# Side-chain swaps in a minibinder against a bacterial ABC-type quaternary amine transporter

Target sequence: MTPVALSLTDLSKSYGAFQAVDGVSLEVGEGEFHSLLGPSGCGKTTTLRCVAGLELPDSGSIDLAGTTVFGAGTAVPTERRDIGMVFQSYAIWPHLSVFENAAFPLRVSRERHSRAEIRRRVEEALAVVRLDGLESRRATQLSGGQQQRLALARALIRRPRLLLLDEPLSNLDARLRAQMRTELRQLQRRLGVTTLFVTHDQAEALSLSTHVSVMDGGKIVQRGAPRDIYERPASRFVADFVGVANFVDAEVSEPGTLSTPAGSISAPCDLPRGQRVTACFRPENVRVRDREPGLKGTVERVDFLGETLDCLIRLEGCGQTVTVRSHPAEGPQEGDVVFVEPVPERCAVLT

Starting binder, a helical protein of 82 residues: MSLREIAEEAIEKLNEKGKLSELEMYYLYSEIQRAKSDEELKREVLFYMANSGRYRKLYKELRKKLSEEEVFEAFISLGFNQ

Computed backbone of the complex, before any changes:
Amino acid sequence: MTPVALSLTDLSKSYGAFQAVDGVSLEVGEGEFHSLLGPSGCGKTTTLRCVAGLELPDSGSIDLAGTTVFGAGTAVPTERRDIGMVFQSYAIWPHLSVFENAAFPLRVSRERHSRAEIRRRVEEALAVVRLDGLESRRATQLSGGQQQRLALARALIRRPRLLLLDEPLSNLDARLRAQMRTELRQLQRRLGVTTLFVTHDQAEALSLSTHVSVMDGGKIVQRGAPRDIYERPASRFVADFVGVANFVDAEVSEPGTLSTPAGSISAPCDLPRGQRVTACFRPENVRVRDREPGLKGTVERVDFLGETLDCLIRLEGCGQTVTVRSHPAEGPQEGDVVFVEPVPERCAVLT
Amino acid sequence: MSLREIAEEAIEKLNEKGKLSELEMYYLYSEIQRAKSDEELKREVLFYMANSGRYRKLYKELRKKLSEEEVFEAFISLGFNQ
């Protein structure tokens, strides 16, 4: 059993009539990389800032490693929560060197640190993020990726109990984002630091996280391991927000079978015969054949995307469409009549 | 939370504690940097800071020689509690 490093219980925060966080409960285990994922305004950033002590919740409680930092008449100020934080803009002091930026938390600390101790700890923190040798560089001379690494070193220099990351990759171009995702994942795994990460980018949440909490409307709507969120979305919102999904209206015809005007498909389901449902499946989890079984349709459009083809197929008898992702060498052509069969164990049945 | 509300909380904390913590400084700086692309919001923050009793004299002194943008950067550099 993993010790709990962060616990939120029924956390709520409003700004006037807008309820930004609405009864959020969450546990983050020691050493976990936990992401809050959701669209703008879903409450993810407000939740993170409440954990940091930068915003005061209206109600609920926050515990760090079993110690209450908010709730029951307690509100521990930010500087006493033993946290490190990286902000979206990084907030790197432009007039300070790399060394002085990394040292800043120790220099402004209530605890005194000798010059020798500061030097040692800065050198260690910069080495951890692969900025060793750059200590005297001006912060303005750093690339965006190097600034991100510096912000991490600065956040880590006190060896915080909890690392908070507020959309730390959002200001980087796509290529650098992918590179920095890999480096961040490796760094967190090497250090074992408990991390709460806020993002609106599903690729970041899925690739970095041990656990994901999907947020909408100020609430957590689903939580789990990245693969569980992707493969078994609990709602249309989650399926649509996390990756690409097909939604096909259907009716339960017998246990494990759904019927549509275009044909029948298999999916795990113990709902009663006759119940109207939505079949949900990912484009990559679909077999396309030139004969039964499956949902009959006509290929309406084929988009070449390099490594894949995205094929839009119009289903017979209902006007609904599905997208199928195929290998470029083997996909169907526009105009083909095909049969679309989702892999049964990869097809979610939504009510 | 608006940048104005964040700045107001920072002033209250300065009045209570005499200084801002490092994370509070980073938070304010991060939100000010985000607001640079929103001239109206930037003006609201600068107006509030300039009319705070704590920062009014400093703001006026800096504006004698610096643009609004340069004063904005100077406030960040001072860290509000130095």
């Amino acid at each position: 059993m993993t010790p709990v490093a962060l616990s939120l219980t029924d956390l709520s925060k409003s700004y006037g009539a807008f309820q930004a966080v609405d009864g959020v409960s969450l546990e983050v285990g020691e050493g976990e990389f936990h992401s809050l994922l959701g669209p703008s305004g879903c409450g993810k950033t407000t939740t993170l800032r409440c954990v940091a002590g930068l915003e005061l919740p209206d109600s609920g409680s926050i515990d760090l490693a079993g110690t209450t930092v908010f709730g029951a008449g307690t509100a521990v100020p930010t500087e006493r929560r033993d946290i490190g934080m990286v902000f979206q803009s990084y907030a790197i002091w432009p007039h300070l060197s790399v060394f002085e930026n990394a040292a800043f938390p120790l220099r402004v600390s209530r605890e005194r640190h000798s010059r020798a101790e500061i030097r040692r700890r800065v050198e260690e923190a910069l080495a951890v993020v692969r900025l060793d040798g750059l200590e005297s560089r001006r912060a303005t001379q750093l690339s965006g990726g190097q600034q991100q690494r510096l912000a991490l070193a600065r956040a880590l220099i006190r060896r915080p109990r909890l690392l908070l990351l507020d959309e730390p990759l959002s200001n980087l171009d796509a290529r650098l984002r992918a590179q920095m995702r890999t480096e961040l994942r490796q760094l967190q795994r090497r250090l074992g630091v408990t991390t709460l990460f806020v993002t609106h980018d599903q690729a970041e949440a899925l690739s970095l996280s041990t656990h994901v909490s999907v947020m909408d409307g100020g609430k957590i709507v689903q939580r789990g391991a990245p693969r569980d969120i992707y493969e078994r979305p609990a709602s249309r919102f989650v399926a649509d927000f996390v990756g690409v999904a097909n939604f096909v209206d259907a009716e339960v015809s017998e246990p494990g079978t759904l019927s549509t005007p275009a044909g029948s498909i298999s999916a795990p389901c113990d709902l009663p015969r006759g119940q109207r449902v939505t079949a949900c499946f990912r484009p990559e989890n679909v077999r396309v054949r030139d004969r039964e079984p499956g949902l009959k349709g006509t290929v309406e459009r084929v988009d070449f995307l390099g490594e894949t083809l995205d094929c839009l197929i119009r289903l017979e008898g209902c006007g609904q469409t599905v997208t199928v992702r195929s290998h470029p060498a083997e996909g169907p052509q526009e105009g083909d009549v095909v049969f679309v069969e989702p892999v049964p164990e990869r097809c979610a049945v939504l009510t | 939370m608006s940048l104005r509300e964040i700045a107001e909380e920072a002033i209250e904390k300065l009045n209570e504690k005499g200084k801002l913590s490092e994370l509070e400084m980073y938070y304010l700086y991060s939100e000010i940097q985000r607001a640079k692309s929103d001239e109206e919001l930037k003006r609201e923050v600068l107006f509030y800071m300039a009319n705070s009793g704590r920062y009014r004299k400093l703001y006026k002194e800096l504006r004698k020689k610096l643009s609004e943008e340069e004063v904005f950067e100077a406030f960040i550099s001072l860290g509000f509690n130095q």

The site on the transporter combined hydrophobic side chains, such as Leu54, Met85, Phe87, Trp93 and Phe104, with charged ones, such as Lys13, Arg49, Glu79 and Arg158. Much of it lay in loops, bordered by helices and strands.

All structures and outcomes here were computed, and none was checked by experiment. Each round applied its swaps to the running best and was compared with it. Swapped residues always belong to the binder.

## Round 1: Leu23 to Ile, Ser30 to Asp, Glu31 to Gln

These positions lay in helix 2. The starting binder could not be placed reliably, so their original contacts were unknown. The swaps were a predicted gain for binding, giving a new running best.

Ile23 rested against target Thr78, Ile83, Met85 and Phe87. Asp30 met target Phe87 and hydrogen-bonded to the side chain and backbone of Ser89, while Gln31 grazed target Arg49. A hydrophobic anchor paired with directional bonds plausibly settled the helix, though no swap could be credited alone.

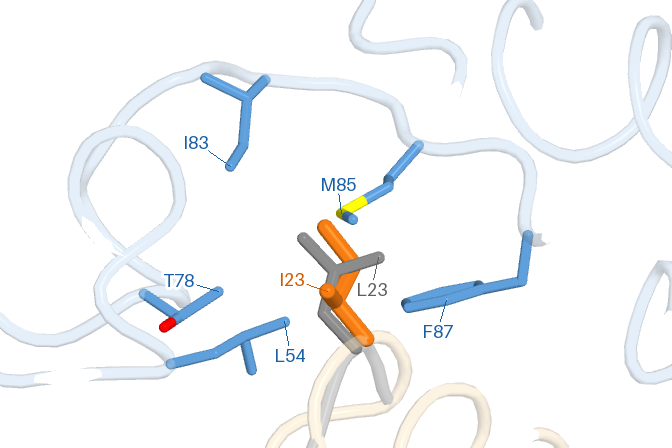
Leu23 to Ile near target Thr78, Ile83, Met85 and Phe87, with the old side chain gray, the new one orange and target residues blue. Dashes in these pictures mark polar contacts in a single prediction; only those that persist from model to model count as bonds in the text.

## Round 2: Ser21 to Glu, Tyr26 to Leu, Asp30 to Glu

Loop residue Ser21 touched target Glu79, and Asp30 held target Ser89. Tyr26, in helix 2, lay among target Phe87, Ala91, Trp93, Phe104 and Arg154. Predicted binding deteriorated sharply, and the variant was dropped.

No dependable pose remained. Possible causes included a new acid facing target Glu79, the loss of a broad aromatic ring, and a carboxylate now too long for its hydrogen bonds.

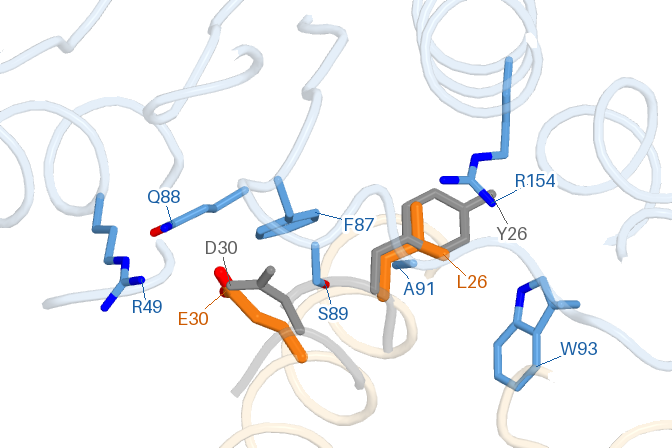
Tyr26 to Leu and Asp30 to Glu near target Phe87, Ser89, Trp93 and Arg154.

## Round 3: Tyr27 to Trp

Tyr27, in helix 2, hydrogen-bonded to target Arg49 and Glu55 and leaned on Arg49, Leu54 and Phe87. Modelled engagement intensified greatly, and this variant became the running best.

Trp27 kept the packing without the hydrogen bonds. Elsewhere, binder Glu12 bonded to target Trp93, binder Arg34 reached target Ser89, and binder Phe47 met target Tyr15, although binder Ile23 and Tyr26 lost some contact. The gain may have reflected this resettling more than the larger ring itself.

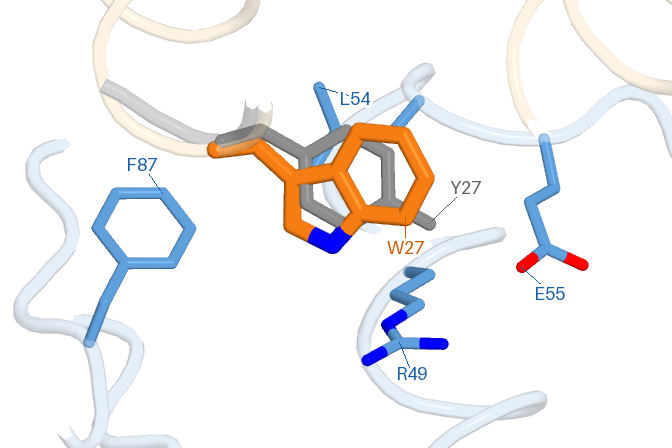
Tyr27 to Trp near target Arg49, Leu54, Glu55 and Phe87.

## Round 4: Glu12 to Pro, Tyr26 to Trp, Ser52 to Asp

Glu12, in helix 1, bonded to target Trp93, Tyr26 sat in its largely aromatic pocket, and loop residue Ser52 brushed target Leu54. The computed verdict was strongly detrimental, and the running best stood.

Trp26 kept its neighbours and added target Ala91, while Asp52 made only glancing contact. Pro12 lost the hydrogen bond, and binder Asn15 and Asn51 lost packing against target Phe104 and Lys13, respectively. Proline disrupts helices, making it a reasonable but unproven suspect.

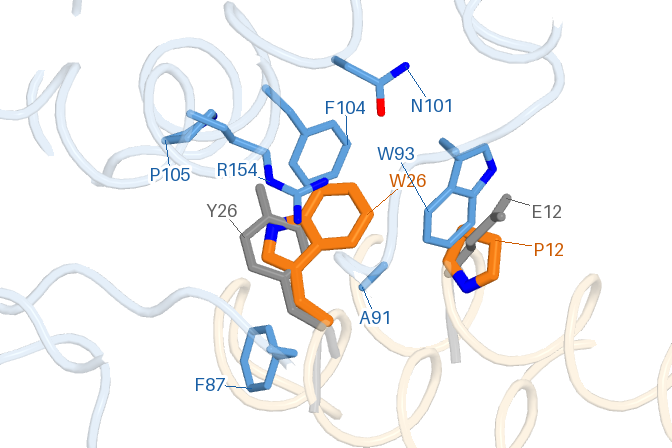
Tyr26 to Trp and Glu12 to Pro near target Phe87, Trp93, Phe104 and Arg154.

## Round 5: Trp27 to Tyr, Gln31 to Lys, Met49 to Leu

Trp27 covered target Arg49, Leu54 and Phe87, and Gln31 skimmed target Arg49. Met49, in helix 3, had no lasting target contact. The prediction suggested better binding, and all three swaps entered the running best.

Tyr27 kept the same partners, Lys31 brought a positive charge near target Arg49, and Leu49 stayed off the interface. These contacts did not explain the gain.

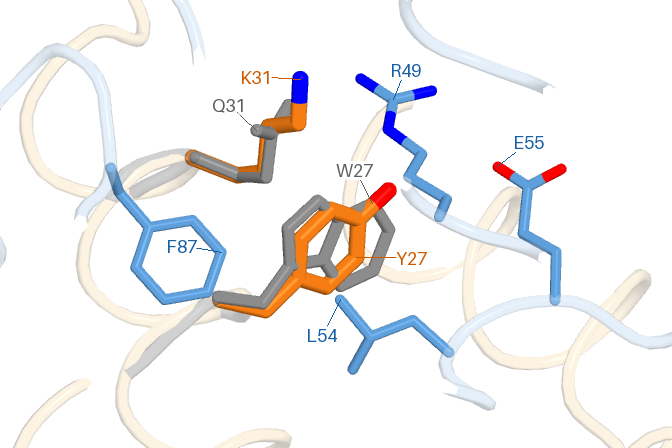
Trp27 to Tyr and Gln31 to Lys near target Arg49, Leu54 and Phe87.

## Round 6: Glu8 to Gln

Glu8, in helix 1, lightly touched target Trp93. The swap was a non-event for predicted binding and was not kept.

Gln8 made no persistent contact, and binder Glu12 and Asn15 slipped off target Trp93 and Phe104. These peripheral contacts apparently contributed little.

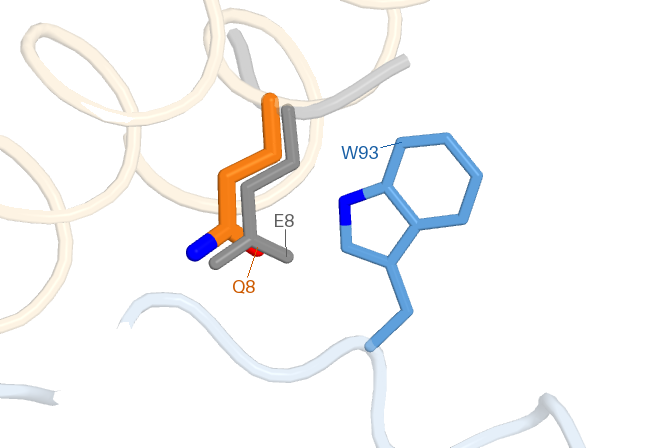
Glu8 to Gln near target Trp93.

## Round 7: Glu22 to Leu, Glu24 to Asp, Tyr48 to Arg

In helix 2, Glu22 formed a salt bridge with target Arg158 and lay along Phe104, Pro105 and Val108. Glu24 rested on target Leu54, near Glu79, and Tyr48 in helix 3 grazed that same leucine. The swaps were a large predicted loss and were discarded.

The binder could no longer be placed with confidence. Leucine cannot form a salt bridge and aspartate has less reach than glutamate, so either may have contributed, as may Arg48.

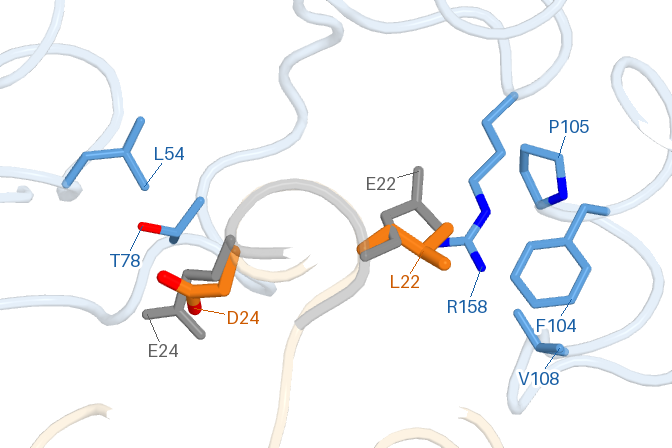
Glu22 to Leu and Glu24 to Asp near target Leu54, Phe104 and Arg158.

## Round 8: Ile11 to Phe, Tyr27 to Trp, Phe47 to Glu

Ile11, in helix 1, touched target Trp93, and Phe47, in helix 3, touched target Tyr15. Tyr27 lay over target Arg49, Leu54 and Phe87. Predicted binding deteriorated severely, leaving the running best in place.

No trustworthy pose emerged. Since Trp27 had been favourable earlier, suspicion fell on extra bulk at position 11 or a charge replacing the ring at 47.

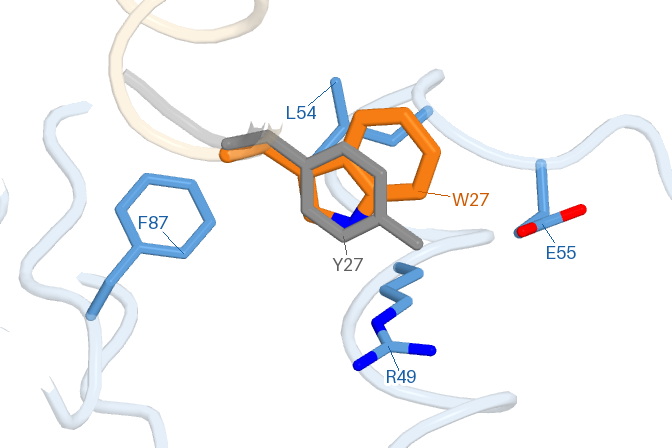
Tyr27 to Trp near target Arg49, Leu54, Glu55 and Phe87.

## Round 9: Ser21 to His, Glu22 to Leu, Phe47 to Val

Ser21 adjoined target Glu79, Glu22 paired with target Arg158, and Phe47 leaned on target Tyr15. Modelled engagement waned, and the swaps were set aside.

His21 added contact with target Thr78. Leu22 kept target Phe104 and Pro105 but lost Val108 and the salt bridge, and Val47 fell away from the target. Binder Asn15 and Tyr26 also left target Phe104. The missing charge pair and ring were both plausible causes.

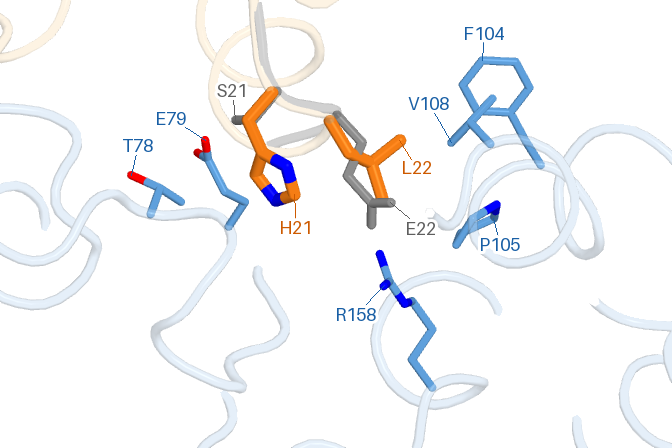
Glu22 to Leu and Ser21 to His near target Thr78, Glu79, Phe104 and Arg158.

## Round 10: Met25 to Ala, Tyr27 to Phe, Tyr29 to Leu

Along helix 2, Met25 touched target Trp93 and Phe104, Tyr27 covered target Arg49, Leu54 and Phe87, and Tyr29 met target Ala91 and Trp93. The computed verdict was inconsequential, so the running best stayed.

Ala25 lost target Phe104, but Phe27 and Leu29 kept their partners, suggesting that neither tyrosine hydroxyl was essential. New hydrogen bonds from binder Glu12 to target His95 and from binder Gln33 to the target Ile92 backbone may have offset lost packing.

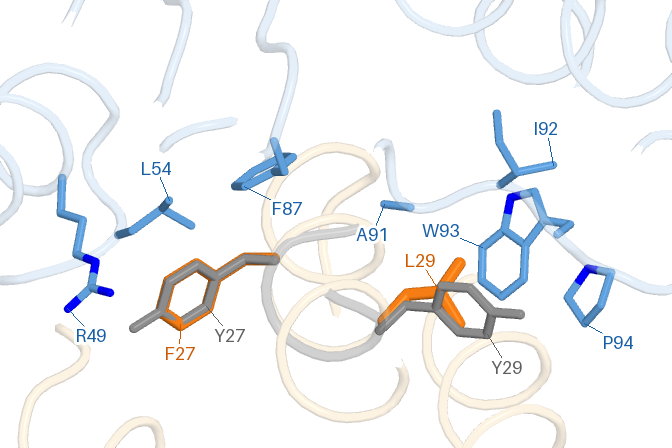
Tyr27 to Phe and Tyr29 to Leu near target Arg49, Phe87, Ala91 and Trp93.

## Round 11: Ile23 to Leu, Tyr48 to Phe, Lys57 to Glu

Ile23 nestled among target Leu54, Thr78, Ile83 and Met85. Tyr48 skimmed target Leu54, and Lys57 in helix 4 lay off the interface. The prediction suggested essentially unchanged binding, and nothing was carried forward.

Leu23 retained target Ile83 and Met85, Phe48 still skimmed the surface, and Glu57 stayed clear. Either aliphatic isomer seemed adequate at position 23.

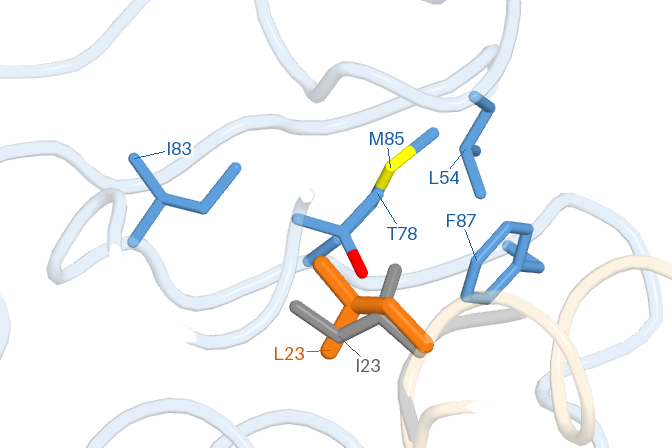
Ile23 to Leu near target Leu54, Thr78, Ile83 and Met85.

## Round 12: Arg34 to Ser

Arg34, in helix 2, hydrogen-bonded to target Gln88 and lay against Ser89. The swap made little difference to predicted binding and was not adopted.

Ser34 only brushed target Ser89. The lost bond was probably worth little, as is common where water can substitute.

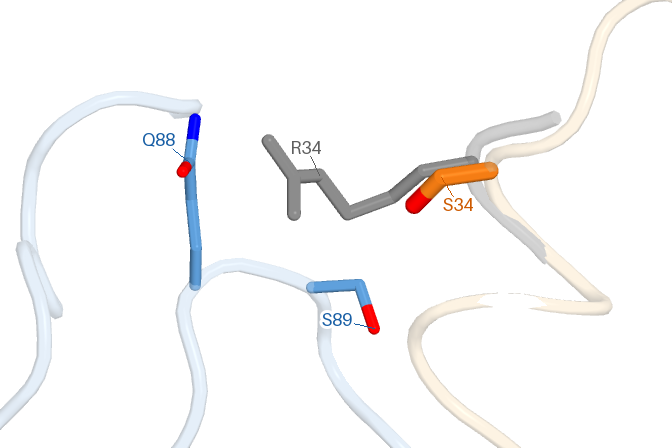
Arg34 to Ser near target Gln88 and Ser89.

## Round 13: Lys31 to Gln

Lys31 sat close to the like-charged target Arg49. The swap was computed to be binding-neutral, and Lys31 stayed.

Gln31 grazed the arginine, so the charge seemed unimportant. This variant differed from the round 1 design only by binder Leu49, hinting at an indirect benefit from that residue or at variability in the predictions.

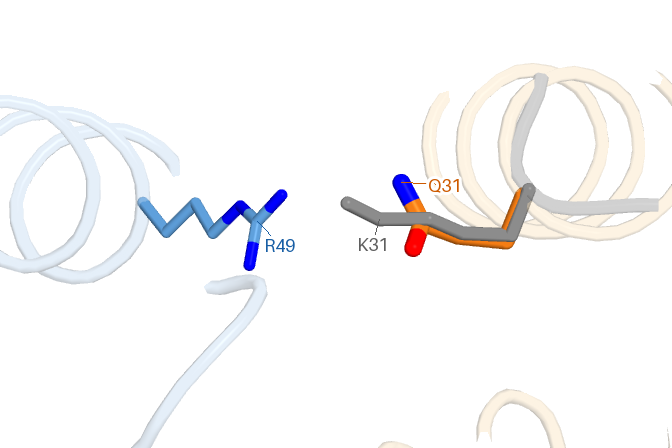
Lys31 to Gln near target Arg49.

## Round 14: Glu24 to Val

Glu24 rested on target Leu54, close to the like-charged Glu79. Predicted binding deteriorated steeply, and the swap was rejected.

Val24 still touched target Leu54, but binder Ile23 lost that contact, binder Asn51 lost packing on target Lys13, and binder Arg54 lost its salt bridge to target Glu79. Despite the apparent repulsion, Glu24 may have organised its neighbours, perhaps by positioning that arginine.

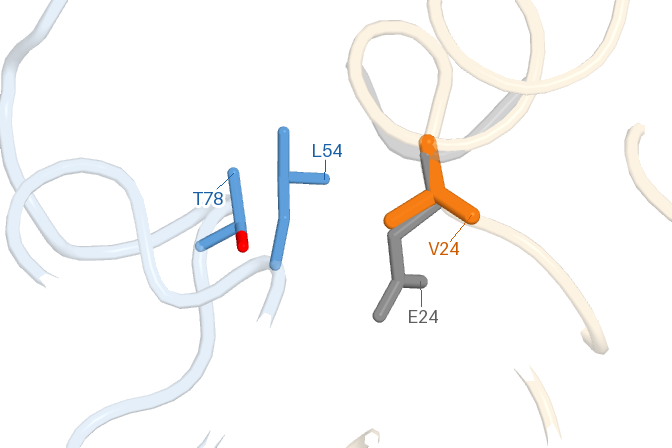
Glu24 to Val near target Leu54 and Thr78.

## Round 15: Glu24 to Arg, Arg34 to Ile, Arg54 to Ser

Glu24 lay on target Leu54, Arg34 bonded to target Gln88, and the binder's loop residue Arg54 paired with target Glu79. Modelled engagement waned dramatically, and the running best held.

Arg24 bonded to the backbone of target Gly53, Ile34 grazed target Ser89, and Ser54 lost contact. Binder Asn51 lost its bonds to target Lys13 and Leu56. Position 34 had already tolerated a swap, so the changes at 24 and 54 were the likelier causes.

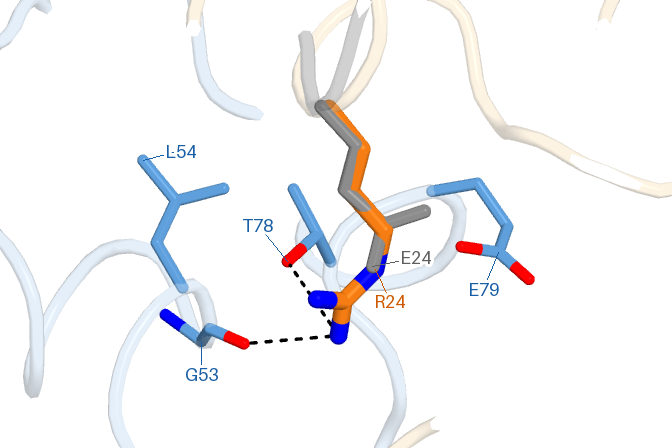
Glu24 to Arg near target Gly53, Leu54, Thr78 and Glu79.

## Round 16: Glu8 to Met, Asn51 to Tyr, Arg54 to Tyr

Glu8 brushed target Trp93, and Arg54 bridged to target Glu79. Asn51, in helix 3, touched target Tyr15 and Glu55, hydrogen-bonded to Lys13, and made a backbone bond with Leu56. The computed verdict was heavily detrimental, and the swaps were dropped.

Met8 settled against target Trp93 and binder Tyr27 and Tyr29 gained hydrogen bonds, but neither new tyrosine held the target, and binder Phe47 left target Tyr15. The bulky rings probably could not reproduce the compact polar network.

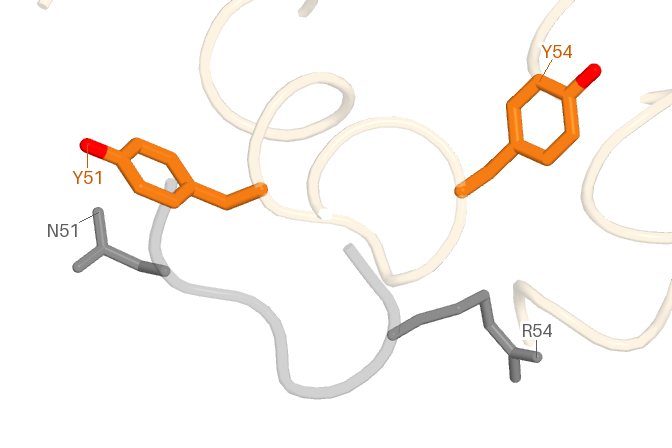
Asn51 to Tyr and Arg54 to Tyr, with the old binder laid onto the new pose and no target residue near enough to draw.

## The final design

The round 5 design was the overall best, with a confidently modelled interface and far better predicted binding than the start. Its net changes were Leu23 to Ile, Ser30 to Asp, Glu31 to Lys and Met49 to Leu.

Final sequence: MSLREIAEEAIEKLNEKGKLSEIEMYYLYDKIQRAKSDEELKREVLFYLANSGRYRKLYKELRKKLSEEEVFEAFISLGFNQ

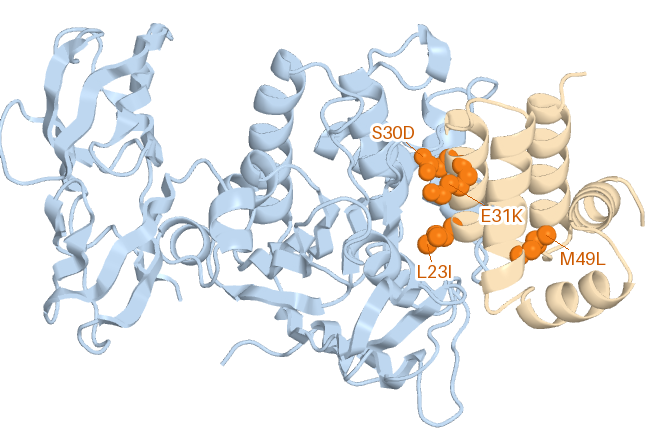
The final complex, with the target pale blue, the binder pale orange and side chains that differ from the start as orange spheres.

## What the target wants from a binder

The predictions favoured an interface carried by helix 2. It used Ile or Leu at 23 against target Ile83 and Met85, Tyr26 among target Phe87, Phe104 and Arg154, and an aromatic ring at 27 over target Arg49 and Leu54. Polar anchors completed it: Glu22 for target Arg158, Asp30 for target Ser89, Asn51 for target Lys13 and Leu56, and Arg54 for target Glu79. Binder Phe47 added a ring against target Tyr15. Most of these preferences rested on combined swaps, whereas the advantage of Glu24 over valine was seen in isolation.

Binder positions 8, 25, 29, 31, 34, 48 and 57 each accepted a swap with little predicted effect. The predictions argued against replacing Glu24, trading polar anchors for hydrophobic side chains or removing the ring at 47, and more tentatively against resizing Tyr26, enlarging Ile11 or putting proline in helix 1.